Mutating an antibody Fv against KhpA

The target is the RNA-binding protein KhpA from Clostridia: MKDILETIVKHLVENQDAVKITEVTKPENENLIEFKVNVAKEDMGKIIGKQGKNARAIRTVMKSVAAKERKKVDIEFAE

The starting Fv, numbered sequentially along each chain: VH: QVQLVQSGAEVKKPGASVKVSCKAFGYTFAYHFMHWVRQAPGQGLEWVGWILPLDGDTNYAQKFQGRVTMTRDTSISTAYMELSRLRSDDTAVYYCARGSQVSDGFDIWGQGTMVTVSS VL: DIQMTQSPSSVSASVGDRVTIACRASESIDNELNWYQQRPGKAPQLLIYAADDLESGVPSRFSGSGSGTDFTLTINSLQPEDFATYYCQQYSGYTWTFGGGTKLEIK

Predicted starting complex, target first:
Amino acid sequence: MKDILETIVKHLVENQDAVKITEVTKPENENLIEFKVNVAKEDMGKIIGKQGKNARAIRTVMKSVAAKERKKVDIEFAE
Amino acid sequence: QVQLVQSGAEVKKPGASVKVSCKAFGYTFAYHFMHWVRQAPGQGLEWVGWILPLDGDTNYAQKFQGRVTMTRDTSISTAYMELSRLRSDDTAVYYCARGSQVSDGFDIWGQGTMVTVSS
Amino acid sequence: DIQMTQSPSSVSASVGDRVTIACRASESIDNELNWYQQRPGKAPQLLIYAADDLESGVPSRFSGSGSGTDFTLTINSLQPEDFATYYCQQYSGYTWTFGGGTKLEIK
Repeated sequence: MKDILETIVKHLVENQDAVKITEVTKPENENLIEFKVNVAKEDMGKIIGKQGKNARAIRTVMKSVAAKERKKVDIEFAE
Repeated sequence: QVQLVQSGAEVKKPGASVKVSCKAFGYTFAYHFMHWVRQAPGQGLEWVGWILPLDGDTNYAQKFQGRVTMTRDTSISTAYMELSRLRSDDTAVYYCARGSQVSDGFDIWGQGTMVTVSS
Repeated sequence: DIQMTQSPSSVSASVGDRVTIACRASESIDNELNWYQQRPGKAPQLLIYAADDLESGVPSRFSGSGSGTDFTLTINSLQPEDFATYYCQQYSGYTWTFGGGTKLEIK
């Protein structure tokens, strides 16, 4: 999952070297994976996209990927 | 701690305008949609629209198109909703609410601003 | 716009009861539905997102189910603090539409 998310994010941003993805699994919910995606400040608009459509599409794709592994995923985008 | 703090209650006459403010604390204001929702006394919730503070983009419910303007000032982490040509059925509590990065749900709400429109 | 119909408009129940609240969309919204609780005099609070995902800090007696057009909120073992009005909300497409609300009264 992390590799797929990283690939998608790097295709959207200009500064690929600034992309950092942190994965957290909480003990109280083993089926939930939380990602924090950090990007360069200048790239946040590209991640969100017009009317939020890029961020929404990323979440949709990643929820589908996670469901195949019987997992749920939450994604936070930050600079 | 994450919170939204709104401006105080307003009393207006029909035909006037009102501008409600919503100041954000404890998170990066620019990256979360800010929604506005109203509730007339004893009634349900009604979505008014959103603004994305990052670029100022907006989307309004059809009912409010042409009467509502949403703006922001990112230097003070504050969103605004202005409603013009007020009428008595605009009397409501107006909430600002943050769109979650995780769920598209409204995970943080302001305390509400009562706007009373009376002749 | 997608219309959201909630039922019942009100319900009375006793502490310990199981309560189910229904929400119907005028067209398929897949799982793009949230549930909110609003206690008297307070702002709404998010309970459930994506039809069945429990928001952090929400008690496990709350659960959501459904997809497409028919959705339910279930409260197992009703508590006194659950006295509130409950709203569904769709976020499919480009608008957000709330249901009319269900007022839950505790006997």

Nothing here is measured in a laboratory; every structure and outcome is a computed prediction.

Do heavy-chain W to L at position 50 and D to P at position 57, with light-chain D to Q at position 52, make the predicted association less stable?

Result: Yes, far less stable. Heavy-chain W50 originally rests against target Q51, and light-chain D52 forms a salt bridge with target K72. Losing these may matter, but the mutant cannot be placed reliably, so its contacts are unknown. The starting design remains the parent sequence.

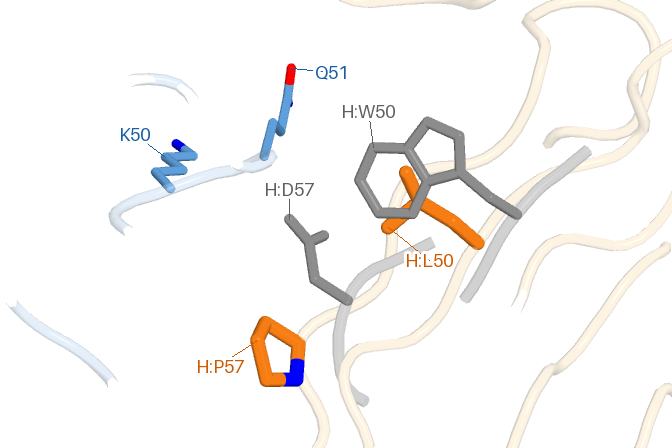
Heavy-chain W to L at position 50 and D to P at position 57, with old side chains gray, new ones orange, and target K50 and Q51 blue. Here and below, any dashes link polar atoms that lie close in one sampled model; the text goes by what most predictions agree on, which may be fewer bonds.

Gain, loss or no change from heavy-chain F to Y at position 33, G to Q at position 99 and V to E at position 102?

Result: A large predicted gain, and this mutant becomes the parent sequence. Heavy-chain Y33 keeps the ring against target Q51 and G52 and adds hydrogen bonds to the backbone of G49 and Q51. Heavy-chain Q99 also reaches that Q51 backbone, where glycine made no lasting contact. Heavy-chain E102 trades valine's packing on target D74 for a salt bridge to R59 and a bond from its own backbone to R56. The binder shifts, losing light-chain contacts to target K72 and D74. Better polar pairing plausibly helps, though no single mutation can be credited.

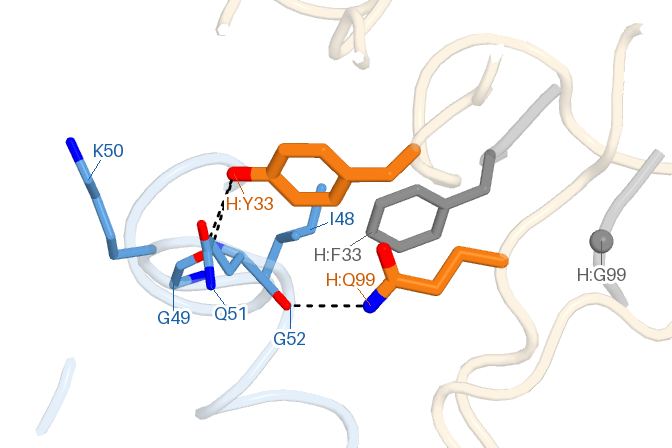
Heavy-chain F to Y at position 33 and G to Q at position 99, beside target I48 through G52.

With heavy-chain Q to K at position 99, E to V at position 102 and S to T at position 103, would the modelled binder hold on more firmly?

Result: No, much less firmly. Heavy-chain K99 loses the bond to the target Q51 backbone, V102 gives up the salt bridge to target R59, and T103 no longer bonds to target R56. Making this loop more positive probably suits those arginines poorly.

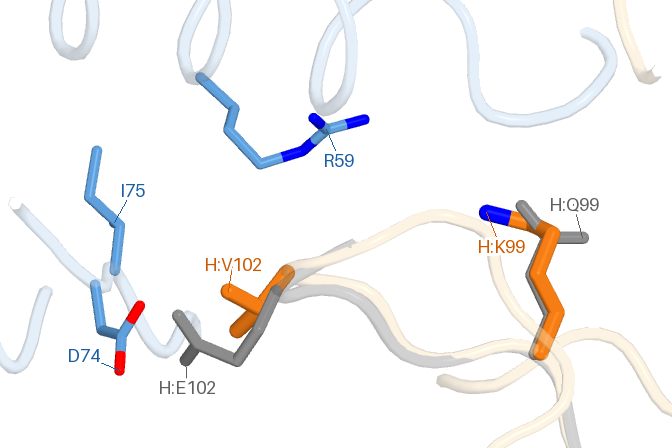
Heavy-chain E to V at position 102 and Q to K at position 99 near target R59, D74 and I75, with the old binder laid onto the new pose.

What do heavy-chain A to T at position 30 and S to T at position 103, with light-chain W to Y at position 96, do to predicted affinity?

Result: Nothing meaningful, so the parent sequence stays. Heavy-chain position 30 still makes no steady contact, and T103 keeps serine's backbone bond to target R56. Target Q51 gains hydrogen bonds from light-chain Y96 and G93 but loses one from heavy-chain W50, perhaps an even trade.

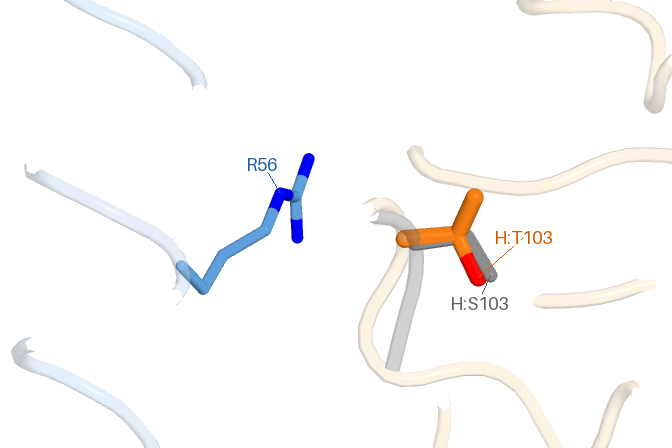
Heavy-chain S to T at position 103, beside target R56.

Would heavy-chain W to S at position 50, E to Q at position 102 and S to Y at position 103 tighten or loosen the predicted grip?

Result: Neither, likely, and the mutant is not kept. Heavy-chain S50 still hydrogen-bonds to target Q51. Heavy-chain positions 102 and 103 release the target arginines, but Q102 settles against target D74 and bonds to the I75 backbone. These and new contacts with target I48 and K50 may compensate.

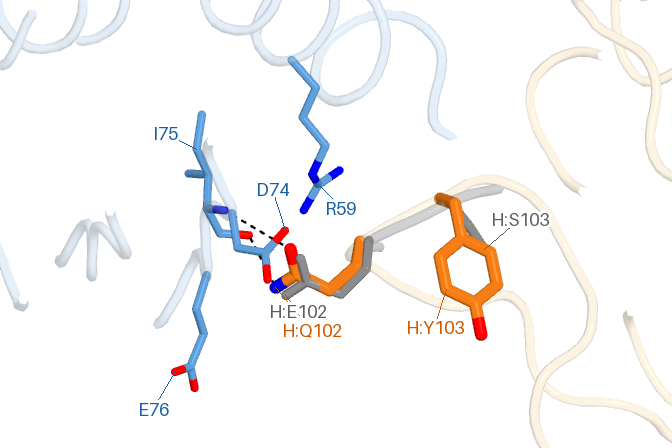
Heavy-chain E to Q at position 102 and S to Y at position 103 near target R59 and D74 through E76, with the old binder laid onto the new pose.

Do heavy-chain Y to V at position 33 and S to K at position 103, with light-chain W to E at position 96, make a better or worse predicted binder?

Result: A far worse one, with no dependable placement. Valine lacks the ring and hydroxyl that heavy-chain Y33 sets against the target's G49 to G52 loop, and heavy-chain K103 could repel target R56, but both explanations are conjecture.

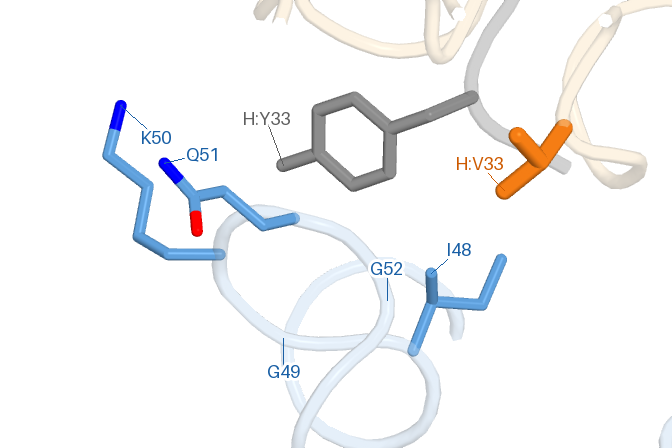
Heavy-chain Y to V at position 33, beside target I48 through G52.

Is the computed association less stable after heavy-chain Y to N at position 31, Y to K at position 33 and S to Y at position 103?

Result: Yes, by a wide margin, and the new contacts are uncertain. Heavy-chain Y31 covers target M44, I48 and F77 in the parent sequence, while Y33 holds the neighboring loop. Since heavy-chain Y103 is tolerated in another combination, the two lost rings are the likelier cause.

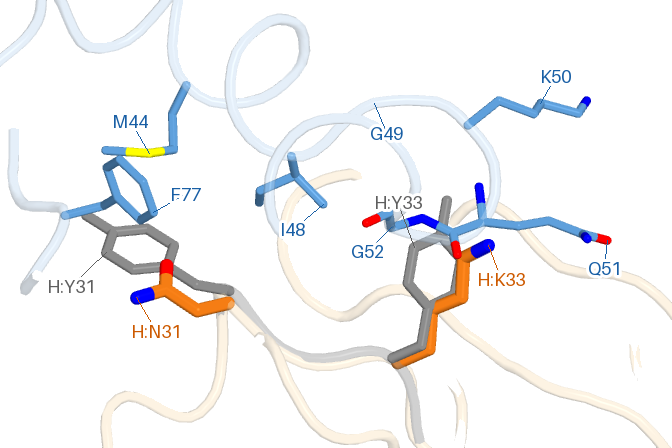
Heavy-chain Y to N at position 31 and Y to K at position 33 near target M44, I48 through G52 and F77, with the mutant laid onto the earlier pose.

Should we expect gain, loss or no change from heavy-chain S to T at position 103, with light-chain Y to D at position 94 and W to Y at position 96?

Result: A predicted gain, giving a new parent sequence. Light-chain Y96 both packs against and hydrogen-bonds to target Q51, which tryptophan only grazed. The light-chain G93 backbone also bonds to Q51, while heavy-chain W50 loses its bond. Heavy-chain T103 keeps the backbone bond to target R56. The earlier mutant carrying T103 and Y96 is neutral, so the difference lies in adding light-chain D94 or omitting heavy-chain T30. D94 only brushes target K50 and Q51, though its charge may suit the lysine.

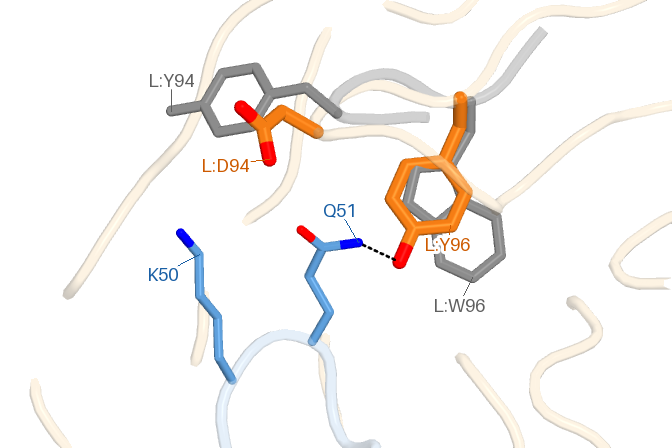
Light-chain W to Y at position 96 and Y to D at position 94, beside target K50 and Q51.

Given heavy-chain T to R at position 103, with light-chain G to T at position 93 and Y to L at position 96, would the predicted hold be firmer?

Result: No, far weaker. Both light-chain positions lose their hydrogen bonds to target Q51, and heavy-chain positions 102 and 103 lose theirs to target R56. An added arginine may be unwelcome beside that basic helix.

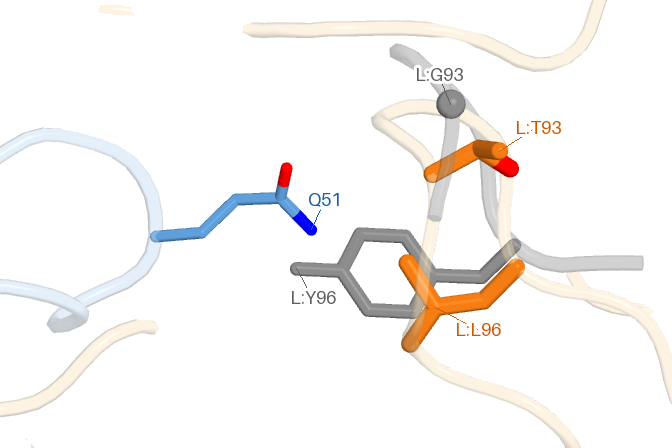
Light-chain Y to L at position 96 and G to T at position 93, beside target Q51.

How does computed affinity respond to heavy-chain S to D at position 100, with light-chain E to F at position 32 and Y to P at position 96?

Result: It falls. Light-chain F32 cannot keep the salt bridge to target K53, and P96 leaves target Q51. Heavy-chain D100, like serine, finds no steady partner, while E102 and T103 lose bonds to the target arginines. Extra negative charge apparently does not offset these losses.

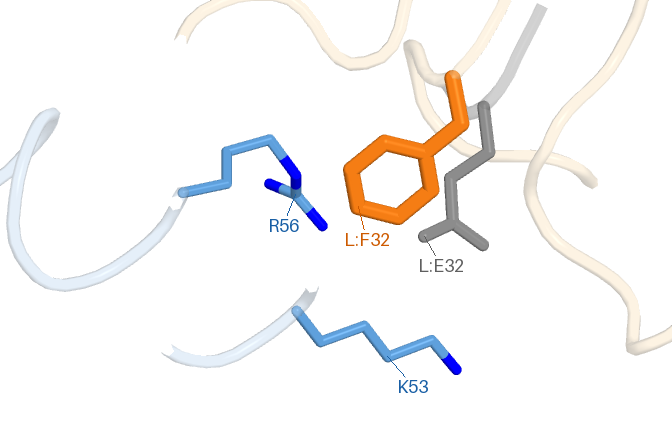
Light-chain E to F at position 32, beside target K53 and R56.

Does the modelled grip tighten or loosen with heavy-chain Y to S at position 31 and D to L at position 104, plus light-chain D to K at position 94?

Result: It loosens. Heavy-chain S31 touches target I48 but no longer M44 or F77. Heavy-chain L104 lies against target G52, K53 and R56 without aspartate's salt bridge to R56, and light-chain K94 makes no stable contact. The smaller hydrophobic footprint and lost charge pairing may both contribute.

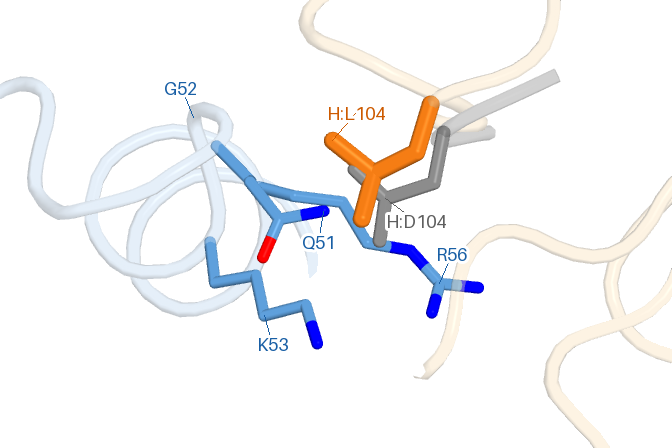
Heavy-chain D to L at position 104, beside target Q51, G52, K53 and R56.

Is a better or worse binder predicted from heavy-chain T to D at position 103, with light-chain A to W at position 50 and D to T at position 94?

Result: A much worse binder. Light-chain W50 presses on target R56, which alanine scarcely reached, and light-chain T94 stays peripheral. Heavy-chain positions 102 and 103 lose their backbone bonds to R56. Salt bridges appear elsewhere, so the contacts do not fully explain so large a drop.

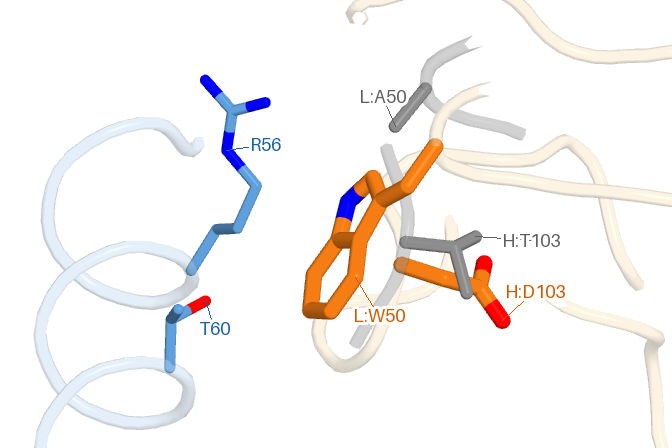
Light-chain A to W at position 50 and heavy-chain T to D at position 103, beside target R56 and T60.

Do heavy-chain A to T at position 30 and E to V at position 102, with light-chain E to L at position 32, destabilize the predicted complex?

Result: Yes, greatly. Heavy-chain V102 forfeits salt bridges to target R59 and K63, and light-chain L32 exchanges one to target K53 for packing against R56. Heavy-chain T30 remains uninvolved. Hydrophobic groups seem poor replacements for these acids.

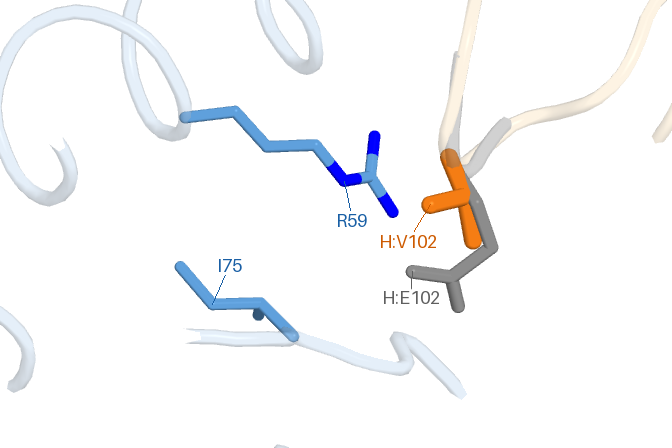
Heavy-chain E to V at position 102 near target R59 and I75, with the old binder laid onto the new pose.

Gain, loss or no change from heavy-chain Q to E at position 99, with light-chain D to S at position 30 and E to L at position 32?

Result: A large predicted loss, and the binder shifts. Heavy-chain E99 loses the bond to the target Q51 backbone, perhaps because glutamate lacks glutamine's donor group. Light-chain L32 again gives up the bridge to target K53, while light-chain position 30 has no steady contact either way.

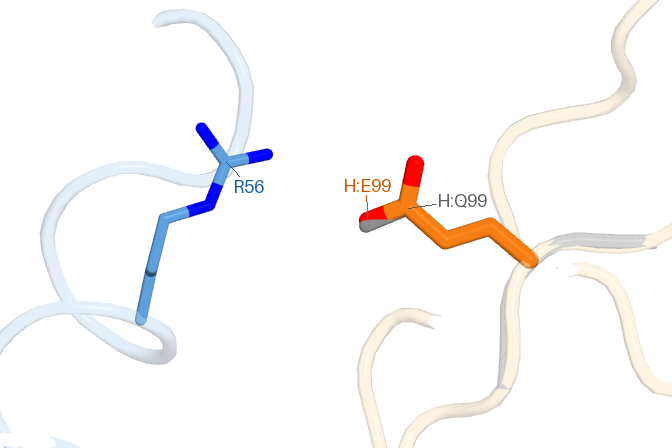
Heavy-chain Q to E at position 99 near target R56, with the old binder laid onto the new pose.

Would heavy-chain Y to G at position 31, Y to V at position 33 and E to I at position 102 give a firmer computed hold?

Result: No, a far weaker one. No trustworthy arrangement emerges to explain it, but the mutations remove both rings lying against target I48 and its neighbors, plus the acid paired with target R59 and K63.

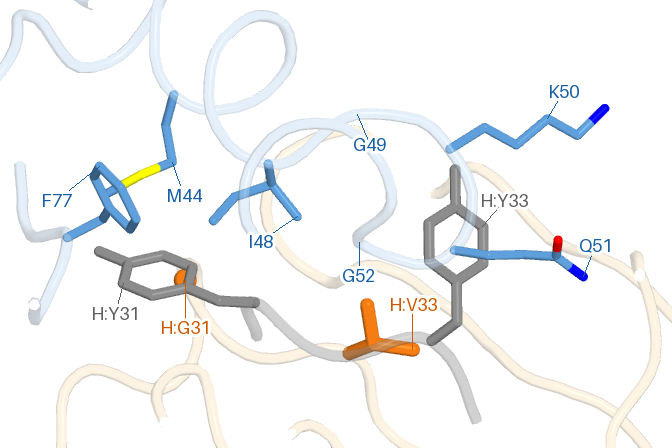
Heavy-chain Y to V at position 33 and Y to G at position 31, beside target M44, I48 through G52 and F77.

What happens to predicted affinity with heavy-chain A to K at position 30, Q to K at position 99 and E to T at position 102?

Result: It drops sharply, and the binder moves. Heavy-chain K30 approaches target K41, and heavy-chain K99, though still bonded to the target Q51 backbone, sits near R56. Heavy-chain T102 touches target D74 in place of the salt bridges. Repulsion and lost attraction probably combine.

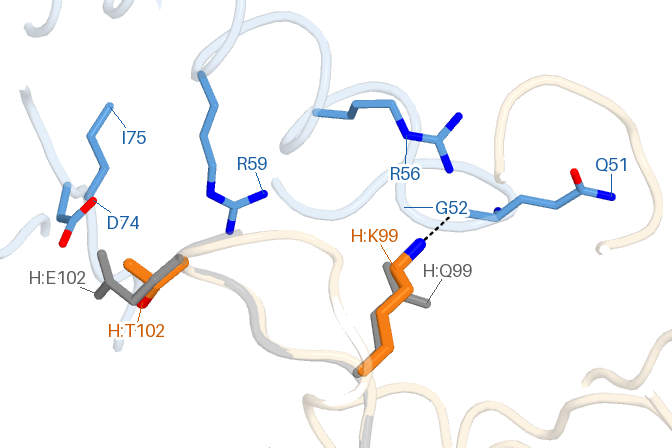
Heavy-chain E to T at position 102 and Q to K at position 99 near target Q51, R56, R59 and D74, with the old binder laid onto the new pose.

The best design, predicted to be far better than the start, carries forward heavy-chain Y33, Q99, E102 and T103 and light-chain D94 and Y96: VH: QVQLVQSGAEVKKPGASVKVSCKAFGYTFAYHYMHWVRQAPGQGLEWVGWILPLDGDTNYAQKFQGRVTMTRDTSISTAYMELSRLRSDDTAVYYCARQSQETDGFDIWGQGTMVTVSS VL: DIQMTQSPSSVSASVGDRVTIACRASESIDNELNWYQQRPGKAPQLLIYAADDLESGVPSRFSGSGSGTDFTLTINSLQPEDFATYYCQQYSGDTYTFGGGTKLEIK

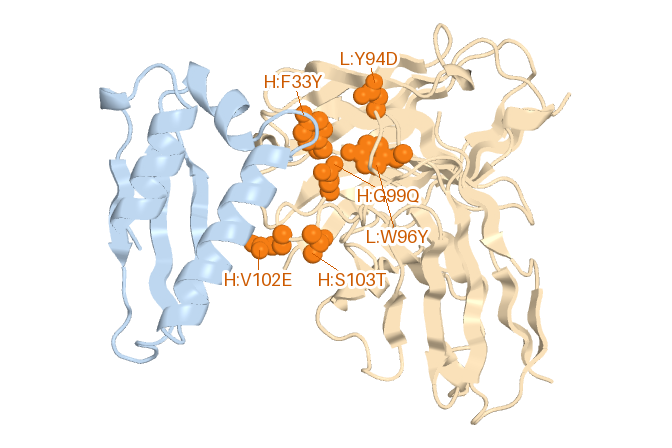
The final complex, with the target pale blue, the binder pale orange and side chains that differ from the start as orange spheres.

What, then, does KhpA want from a binder? Because the mutations come in groups, each preference is an inference. The predictions favor an aromatic ring at heavy-chain position 31 over target M44, I48 and F77. Around target Q51 and its loop they favor neutral hydrogen-bonding side chains, namely heavy-chain Y33 and Q99 and light-chain Y96, helped by the light-chain G93 backbone.

For the target's basic helix they favor well-placed acids: light-chain E32 for K53, heavy-chain D104 for R56, and heavy-chain E102 for R59 and K63. Serine or threonine at heavy-chain position 103 suits the backbone bond to target R56, although one mutant with heavy-chain Q102 and Y103 fares comparably through other contacts. The predictions disfavor stripping away the interface tyrosines, making those acids hydrophobic, or adding lysine or arginine at heavy-chain positions 99 and 103.